A leucine on one of the target's helices is the hub of this site, with alanine, phenylalanine, proline and leucine side chains of the starting binder gathered around it. The target is an Escherichia coli protein, and the binder is a 64-residue minibinder.

Target: MNWRRIVWLLALVTLPTLAEETPLQLALRGAQHDQLYQLSSSGVTKVSALPDTLTTPLGSLWKLYVYAWLEDTHQPEQPYQCRGNSPEEVYCCQAGESITRDTALVRSCGLYFAPQRLHIGADVWGQYWQQRQAPAWLASLTTLKPETSVTVKSLLDSLATLPAQNKSSGSLTGCGAGRDENRSCIHAR

Starting binder: MTVEVERFRVRLTPDEIVISPADVDPDDPGPDVARIRRDREGGRRVYALFDPDGNPLLVLLRRR

Computed backbone of the complex, before any changes:
Amino acid sequence: MNWRRIVWLLALVTLPTLAEETPLQLALRGAQHDQLYQLSSSGVTKVSALPDTLTTPLGSLWKLYVYAWLEDTHQPEQPYQCRGNSPEEVYCCQAGESITRDTALVRSCGLYFAPQRLHIGADVWGQYWQQRQAPAWLASLTTLKPETSVTVKSLLDSLATLPAQNKSSGSLTGCGAGRDENRSCIHAR
Amino acid sequence: MTVEVERFRVRLTPDEIVISPADVDPDDPGPDVARIRRDREGGRRVYALFDPDGNPLLVLLRRR
């Protein structure tokens, strides 16, 4: 098979398969139980009860819980100056730039939310989230990181434990695990 | 393609995923519309959305 035939096959595959290559799953709390929807270019392909075994990396969502804690405990906004040369900041701010808490969340600037920088004590953090009946991974600072694999069900549970002011509007919060997606993190009002 | 998923309306195109409350009037599109780019770069991504009542929705994207 020659090179030109391979190029033609790749072109044909890329056009139709782009519509089929990115399966979308939605997990949500239904009226009676948690549900998992699977969508493709042809519509809803599956609806089921949310499996207890379905997992995802926590990704940038770890910052949401630090943000919620800062807001709920009324922490004053402290000056933060970007380092600019950290893998967690090289694409979200420049060295020397001062950013606010909201900007740091929207741009997904991880070092802003580092518990060590914020002087968050492990016992204080654990008691706060345990009182909200949060999953164990959220009540521990050692597991509050992007690579932590969590069940999707526990992730829904954790979102339900957020303070009401963090859930009072139709807000979109989150970042993907991909590098370029962190630049376009969405914080919808 | 547009589908209703519980309290959400989901529009899928090759380039983006648009999510809104299901009861949004198409002639008066409110500000509560989430747009997620469907670029071909890799990685698994998770997004959290909240409806006006504070109920969460997780959007799980998987690279092939």

All structures and outcomes here are computed, not measured. Mutated residues belong to the binder, and the partners they touch, including that leucine, L159, belong to the target.

## Trial 1

What does R35→E + L57→Q do, when R35 grazes I186 and L57, in strand 6, rests against L28?

Predicted affinity is much lower. The binder shifts, and E35 has no lasting partner. Q57 keeps L28 and hydrogen-bonds to R29's backbone, which may not repay the loss of a hydrophobic side chain.

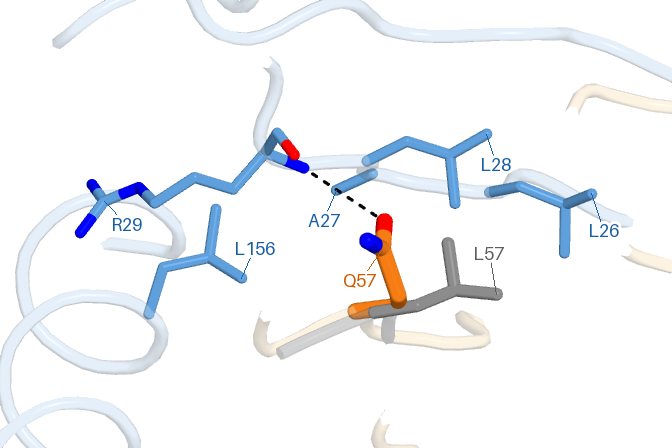
L57→Q, old side chain gray and new orange, with target L28 and R29 in blue. Throughout, dashed lines are the polar contacts of just the one model drawn; some don't hold up in repeat predictions, and the text doesn't count them.

## Trial 2

R35 grazes I186, loop residue D39 has no steady partner, and A48 in strand 5 meets L61, L159 and T173's backbone. How does R35→M + D39→H + A48→S fare?

It gives far lower predicted affinity, and the binder cannot be placed reliably. A hydroxyl between leucines could be costly, though no mutation is isolated.

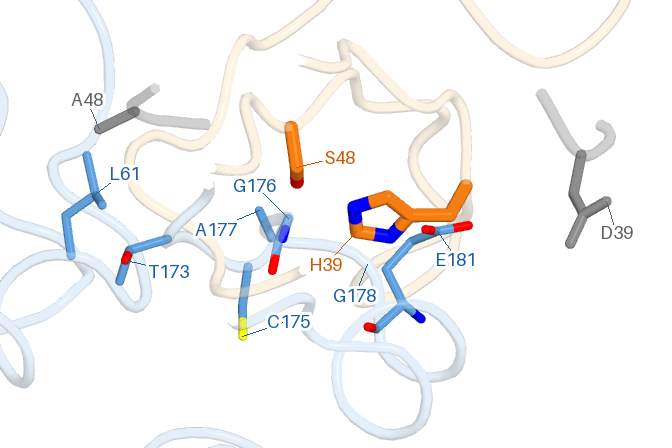
A48→S + D39→H laid onto the earlier pose, with target L61, T173 and E181.

## Trial 3

What follows from R37→Y + L57→Y, replacing an unengaged strand 4 arginine and the leucine against L28?

Predicted affinity ends up much lower. Y37 reaches R183 and Y57 keeps L28, but the binder moves and its R38 loses a hydrogen bond to T22. The rings may be hard to accommodate.

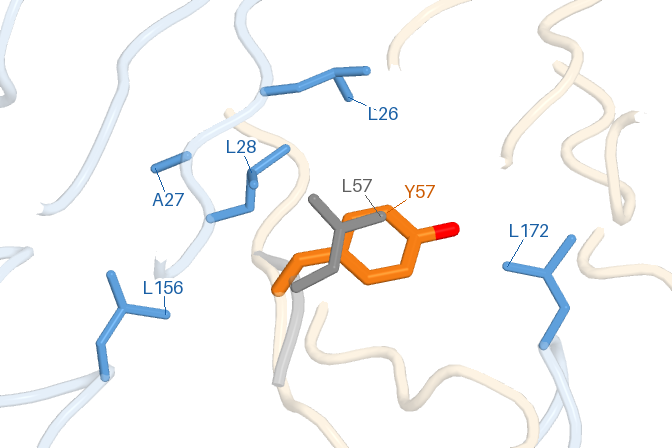
L57→Y beside target L26, A27 and L28.

## Trial 4

Loop residue R44 touches P57 and A177's backbone, while L58 in strand 6 pairs with A27's backbone and nestles against L155, L156 and L159. What about R44→E + L58→S?

The result is far lower predicted affinity. The binder docks differently, with E44 unengaged and S58 against L28. Serine is probably too small and polar for the leucine cluster.

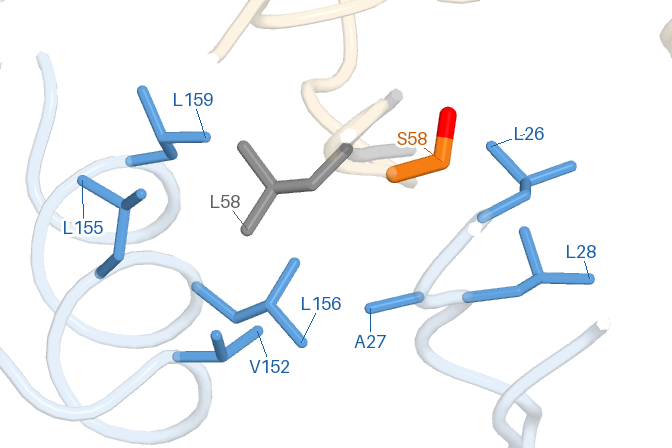
L58→S with target A27, L155, L156 and L159.

## Trial 5

With A48 against L61 and L159, and L57 against L28, where does A48→M + L57→Q lead?

To much lower predicted affinity and another pose. M48 touches L64 and L159 but lacks the backbone bond to T173, while Q57 contacts L28 and R29. Methionine may be too long, although Q57, shared with trial 1, could be responsible.

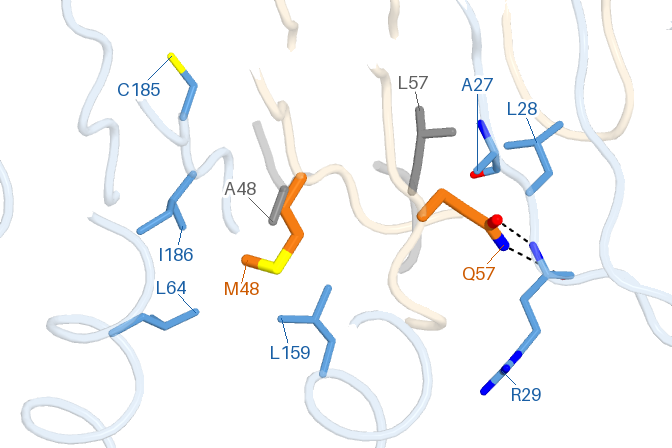
A48→M + L57→Q with target L28, R29, L64 and L159.

## Trial 6

In the binder's loops, E6 lies against L28 and Y37, and R62 brushes T22 and P23. What happens with E6→K + R62→T?

Predicted affinity falls far lower. In a different pose, K6 forms a salt bridge with E181 and T62 holds nothing steadily. Reversing the charge may favor a poorer arrangement.

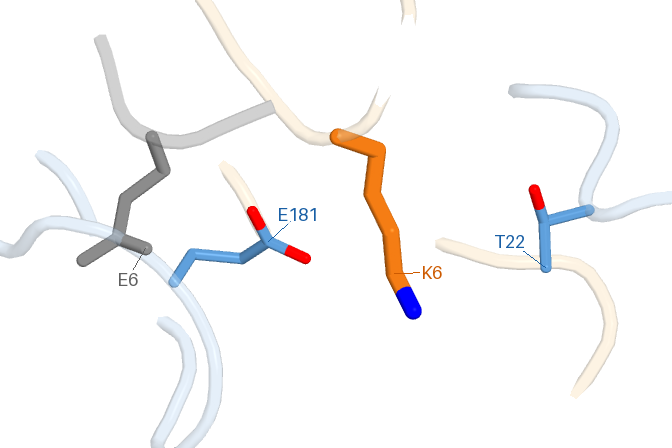
E6→K with target T22 and E181, the old binder laid onto the new pose.

## Trial 7

Does D39→R + D53→M matter, when loop residue D39 lacks a steady partner and D53 only skims K167?

Yes: predicted affinity is much lower, with no dependable pose. The old contacts do not explain it. Aspartates often stabilize turns, so the binder's own shape may suffer.

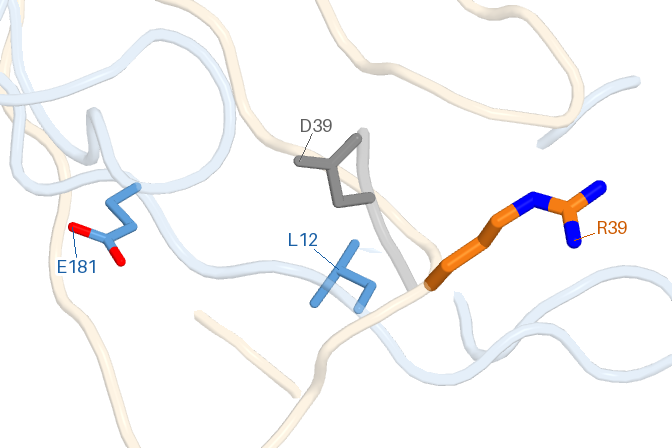
D39→R with target L12 and E181.

## Trial 8

A34 in strand 4 touches L172, loop residue E41 grazes E181, and L58 joins A27's backbone and the leucine cluster. What does A34→V + E41→Q + L58→P bring?

Far lower predicted affinity. The binder relocates, leaving V34 on L39, Q41 unengaged and P58 just brushing S60, L61 and I186. Proline lacks an amide hydrogen and plausibly breaks the strand pairing.

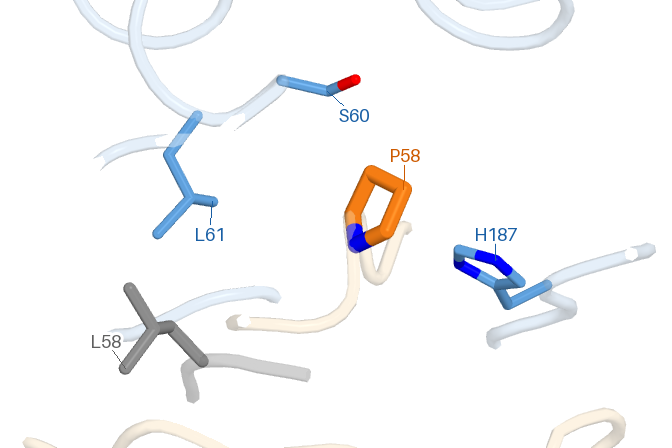
L58→P with target S60, L61 and H187, the old binder laid onto the new pose.

## Trial 9

V5 in strand 1 touches L26 and Y37, and P56 in strand 6 touches L156 and L159. How does V5→I + P56→A compare?

Predicted affinity is higher, making this the best design so far, and both mutations carry forward. I5 meets Y37 and L39, A56 keeps L159, and binder F50 gains L64, though binder V10 and R38 lose contacts. Isoleucine may fill more space, or alanine may relax the strand.

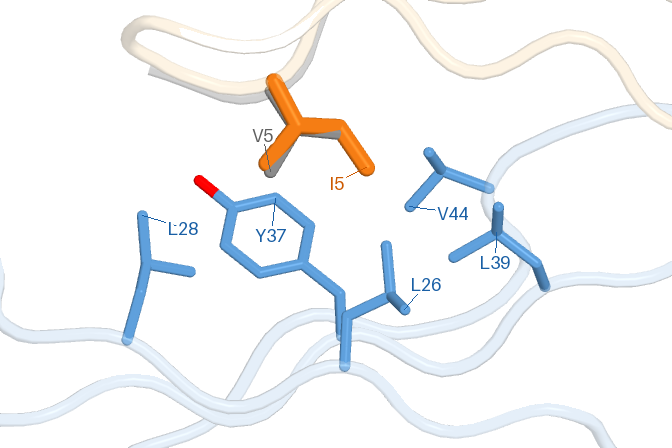
V5→I among target L26, Y37 and L39.

## Trial 10

N55 in strand 6 is unengaged, while R62 now touches T22 and hydrogen-bonds to Q25. What comes of N55→R + R62→P?

Predicted affinity is about the same, so neither is kept. R55 stays free and P62 lies against T22 and L24, perhaps trading a hydrogen bond for comparable nonpolar contact.

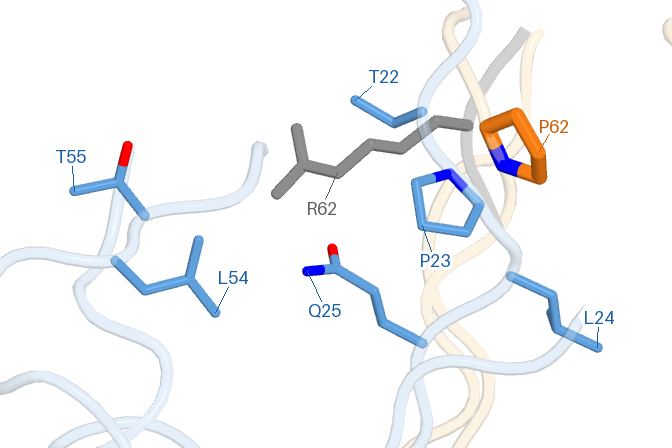
R62→P beside target T22, L24 and Q25.

## Trial 11

What is the effect of I5→N + R64→K, given that I5 sits against Y37 and L39 and terminal R64 grazes T22?

Predicted affinity is far lower, and no reliable placement emerges. The lysine swap is conservative, so polar asparagine on a hydrophobic patch is the likelier cause.

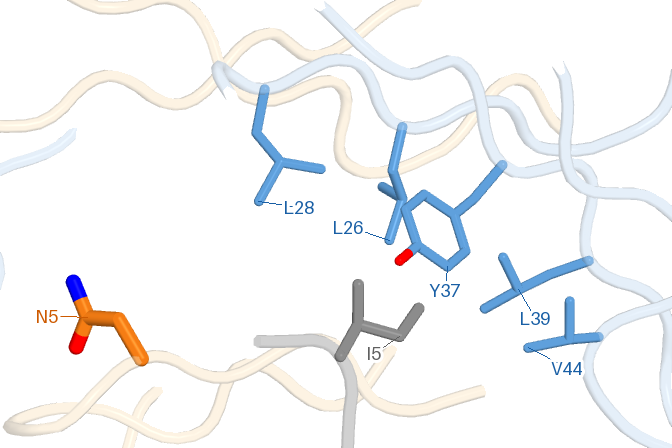
I5→N laid onto the earlier pose, with target Y37 and L39.

## Trial 12

S20 in strand 3 skims L172, and loop residue R40 has no lasting partner. Does S20→F + R40→D change anything?

Predicted affinity is essentially level, and the pair is dropped. Despite a new salt bridge from binder R64 to E20, F20 still only skims L172 and D40 is free, suggesting both positions are peripheral.

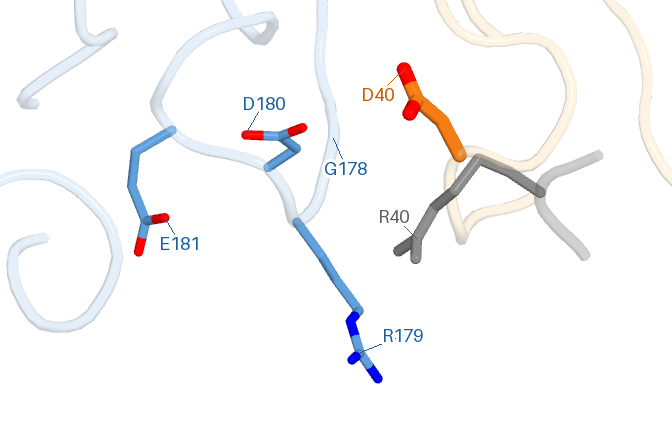
R40→D with target R179, D180 and E181.

## Trial 13

F8 in strand 2 touches L172. F50 in strand 5 meets L64, L159, L162, K167 and T173's backbone, while L60 in strand 6 pairs with Q25 and touches T56 and V152. How does F8→L + F50→L + L60→R do?

Its predicted affinity is much lower. The binder shifts: L50 takes over Q25 and V152, R60 meets L162, and L8 meets L24. Shrinking one hydrophobic anchor and charging another probably unseats it.

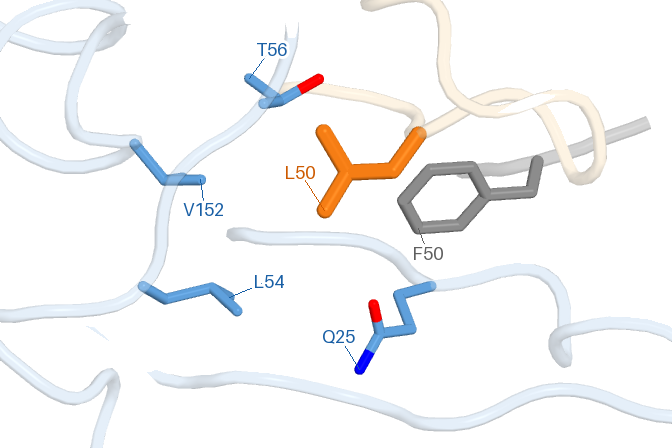
F50→L with target Q25, T56 and V152, the old binder laid onto the new pose.

## Trial 14

Loop residues D32 and P52 contact S171 and G170 respectively, and F50 lies among target leucines. What results from D32→Y + F50→P + P52→L?

Much lower predicted affinity, in a shifted pose. Y32 disengages, L52 meets S168, and P50 touches L159, L162 and L172 without the T173 backbone bond. Losing both ring and strand pairing is a plausible cause.

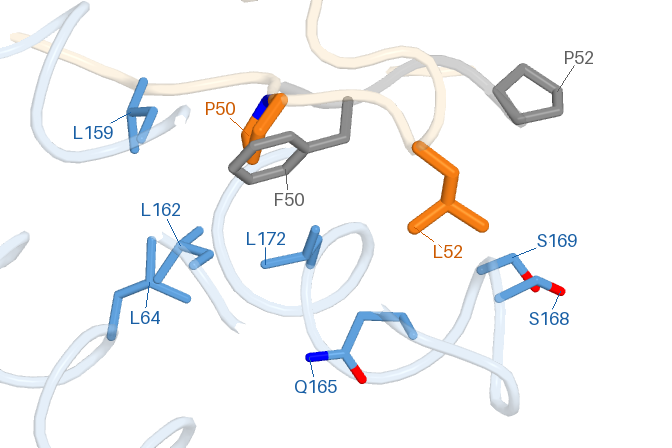
F50→P + P52→L with target L159, L162, S168 and L172.

## Trial 15

With I5 against Y37 and L39, and S20 skimming L172, what does I5→L + S20→H yield?

Predicted affinity is lower. L5 touches L26 and Y37, while H20 remains marginal. Since position 20 seemed to tolerate phenylalanine, leucine is the likelier cause, perhaps because it lacks the β-branching that suits strands.

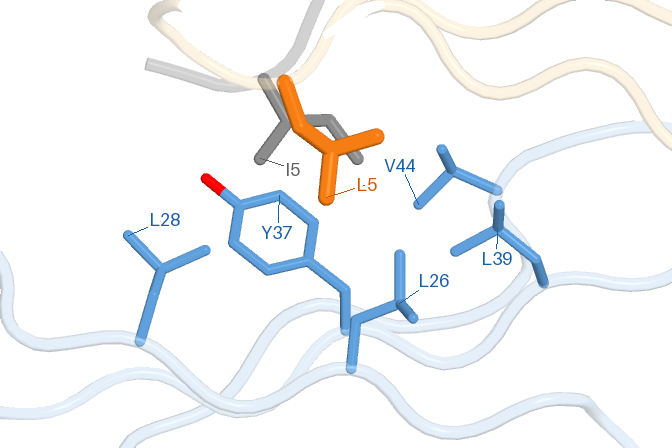
I5→L among target L26, Y37 and L39.

## Trial 16

In the best design so far, E6 touches L28, A34 grazes L172, and R62 contacts T22 and Q25. What about E6→P + A34→R + R62→P?

Predicted affinity is higher, and all three are kept. In a shifted pose, P6 meets L28 and Y37, P62 meets T22 and L24, and R34 brushes A188. Binder R7 gains a hydrogen bond to R29's backbone, while binder I5 loses L39. With P62 apparently neutral in trial 10, P6 may help by stiffening its loop, but nothing isolates it.

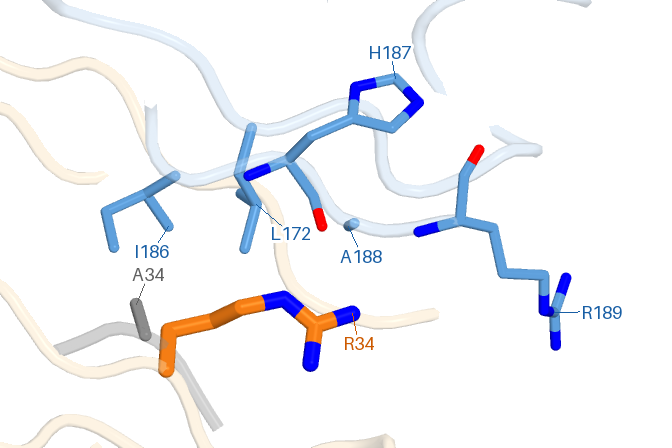
A34→R with target L172, I186 and A188.

## What the target wants

The best design overall carries V5→I + E6→P + A34→R + P56→A + R62→P: MTVEIPRFRVRLTPDEIVISPADVDPDDPGPDVRRIRRDREGGRRVYALFDPDGNALLVLLPRR

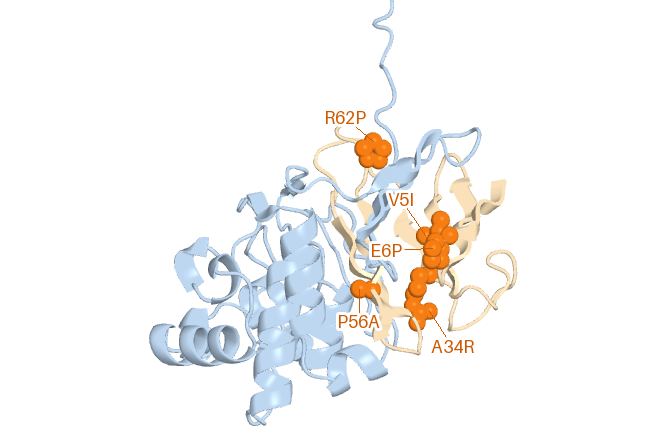
The final complex, target pale blue and binder pale orange, with mutated side chains as orange spheres.

The predictions favor hydrophobic binder strands covering two patches. Around target L159, they favor small residues at binder positions 48 and 56, phenylalanine at 50, and leucines at 58 and 60, whose backbones pair with target A27 and Q25. Around target L28 and Y37, they favor a β-branched hydrophobic residue at binder position 5, leucine at 57 and possibly proline at 6.

They disfavor polar replacements in these patches, proline at binder positions 50 or 58, and perhaps losing binder R37 or D39, which finish in salt bridges with target D180 and R183 respectively. Because every trial combines mutations, each preference remains an inference.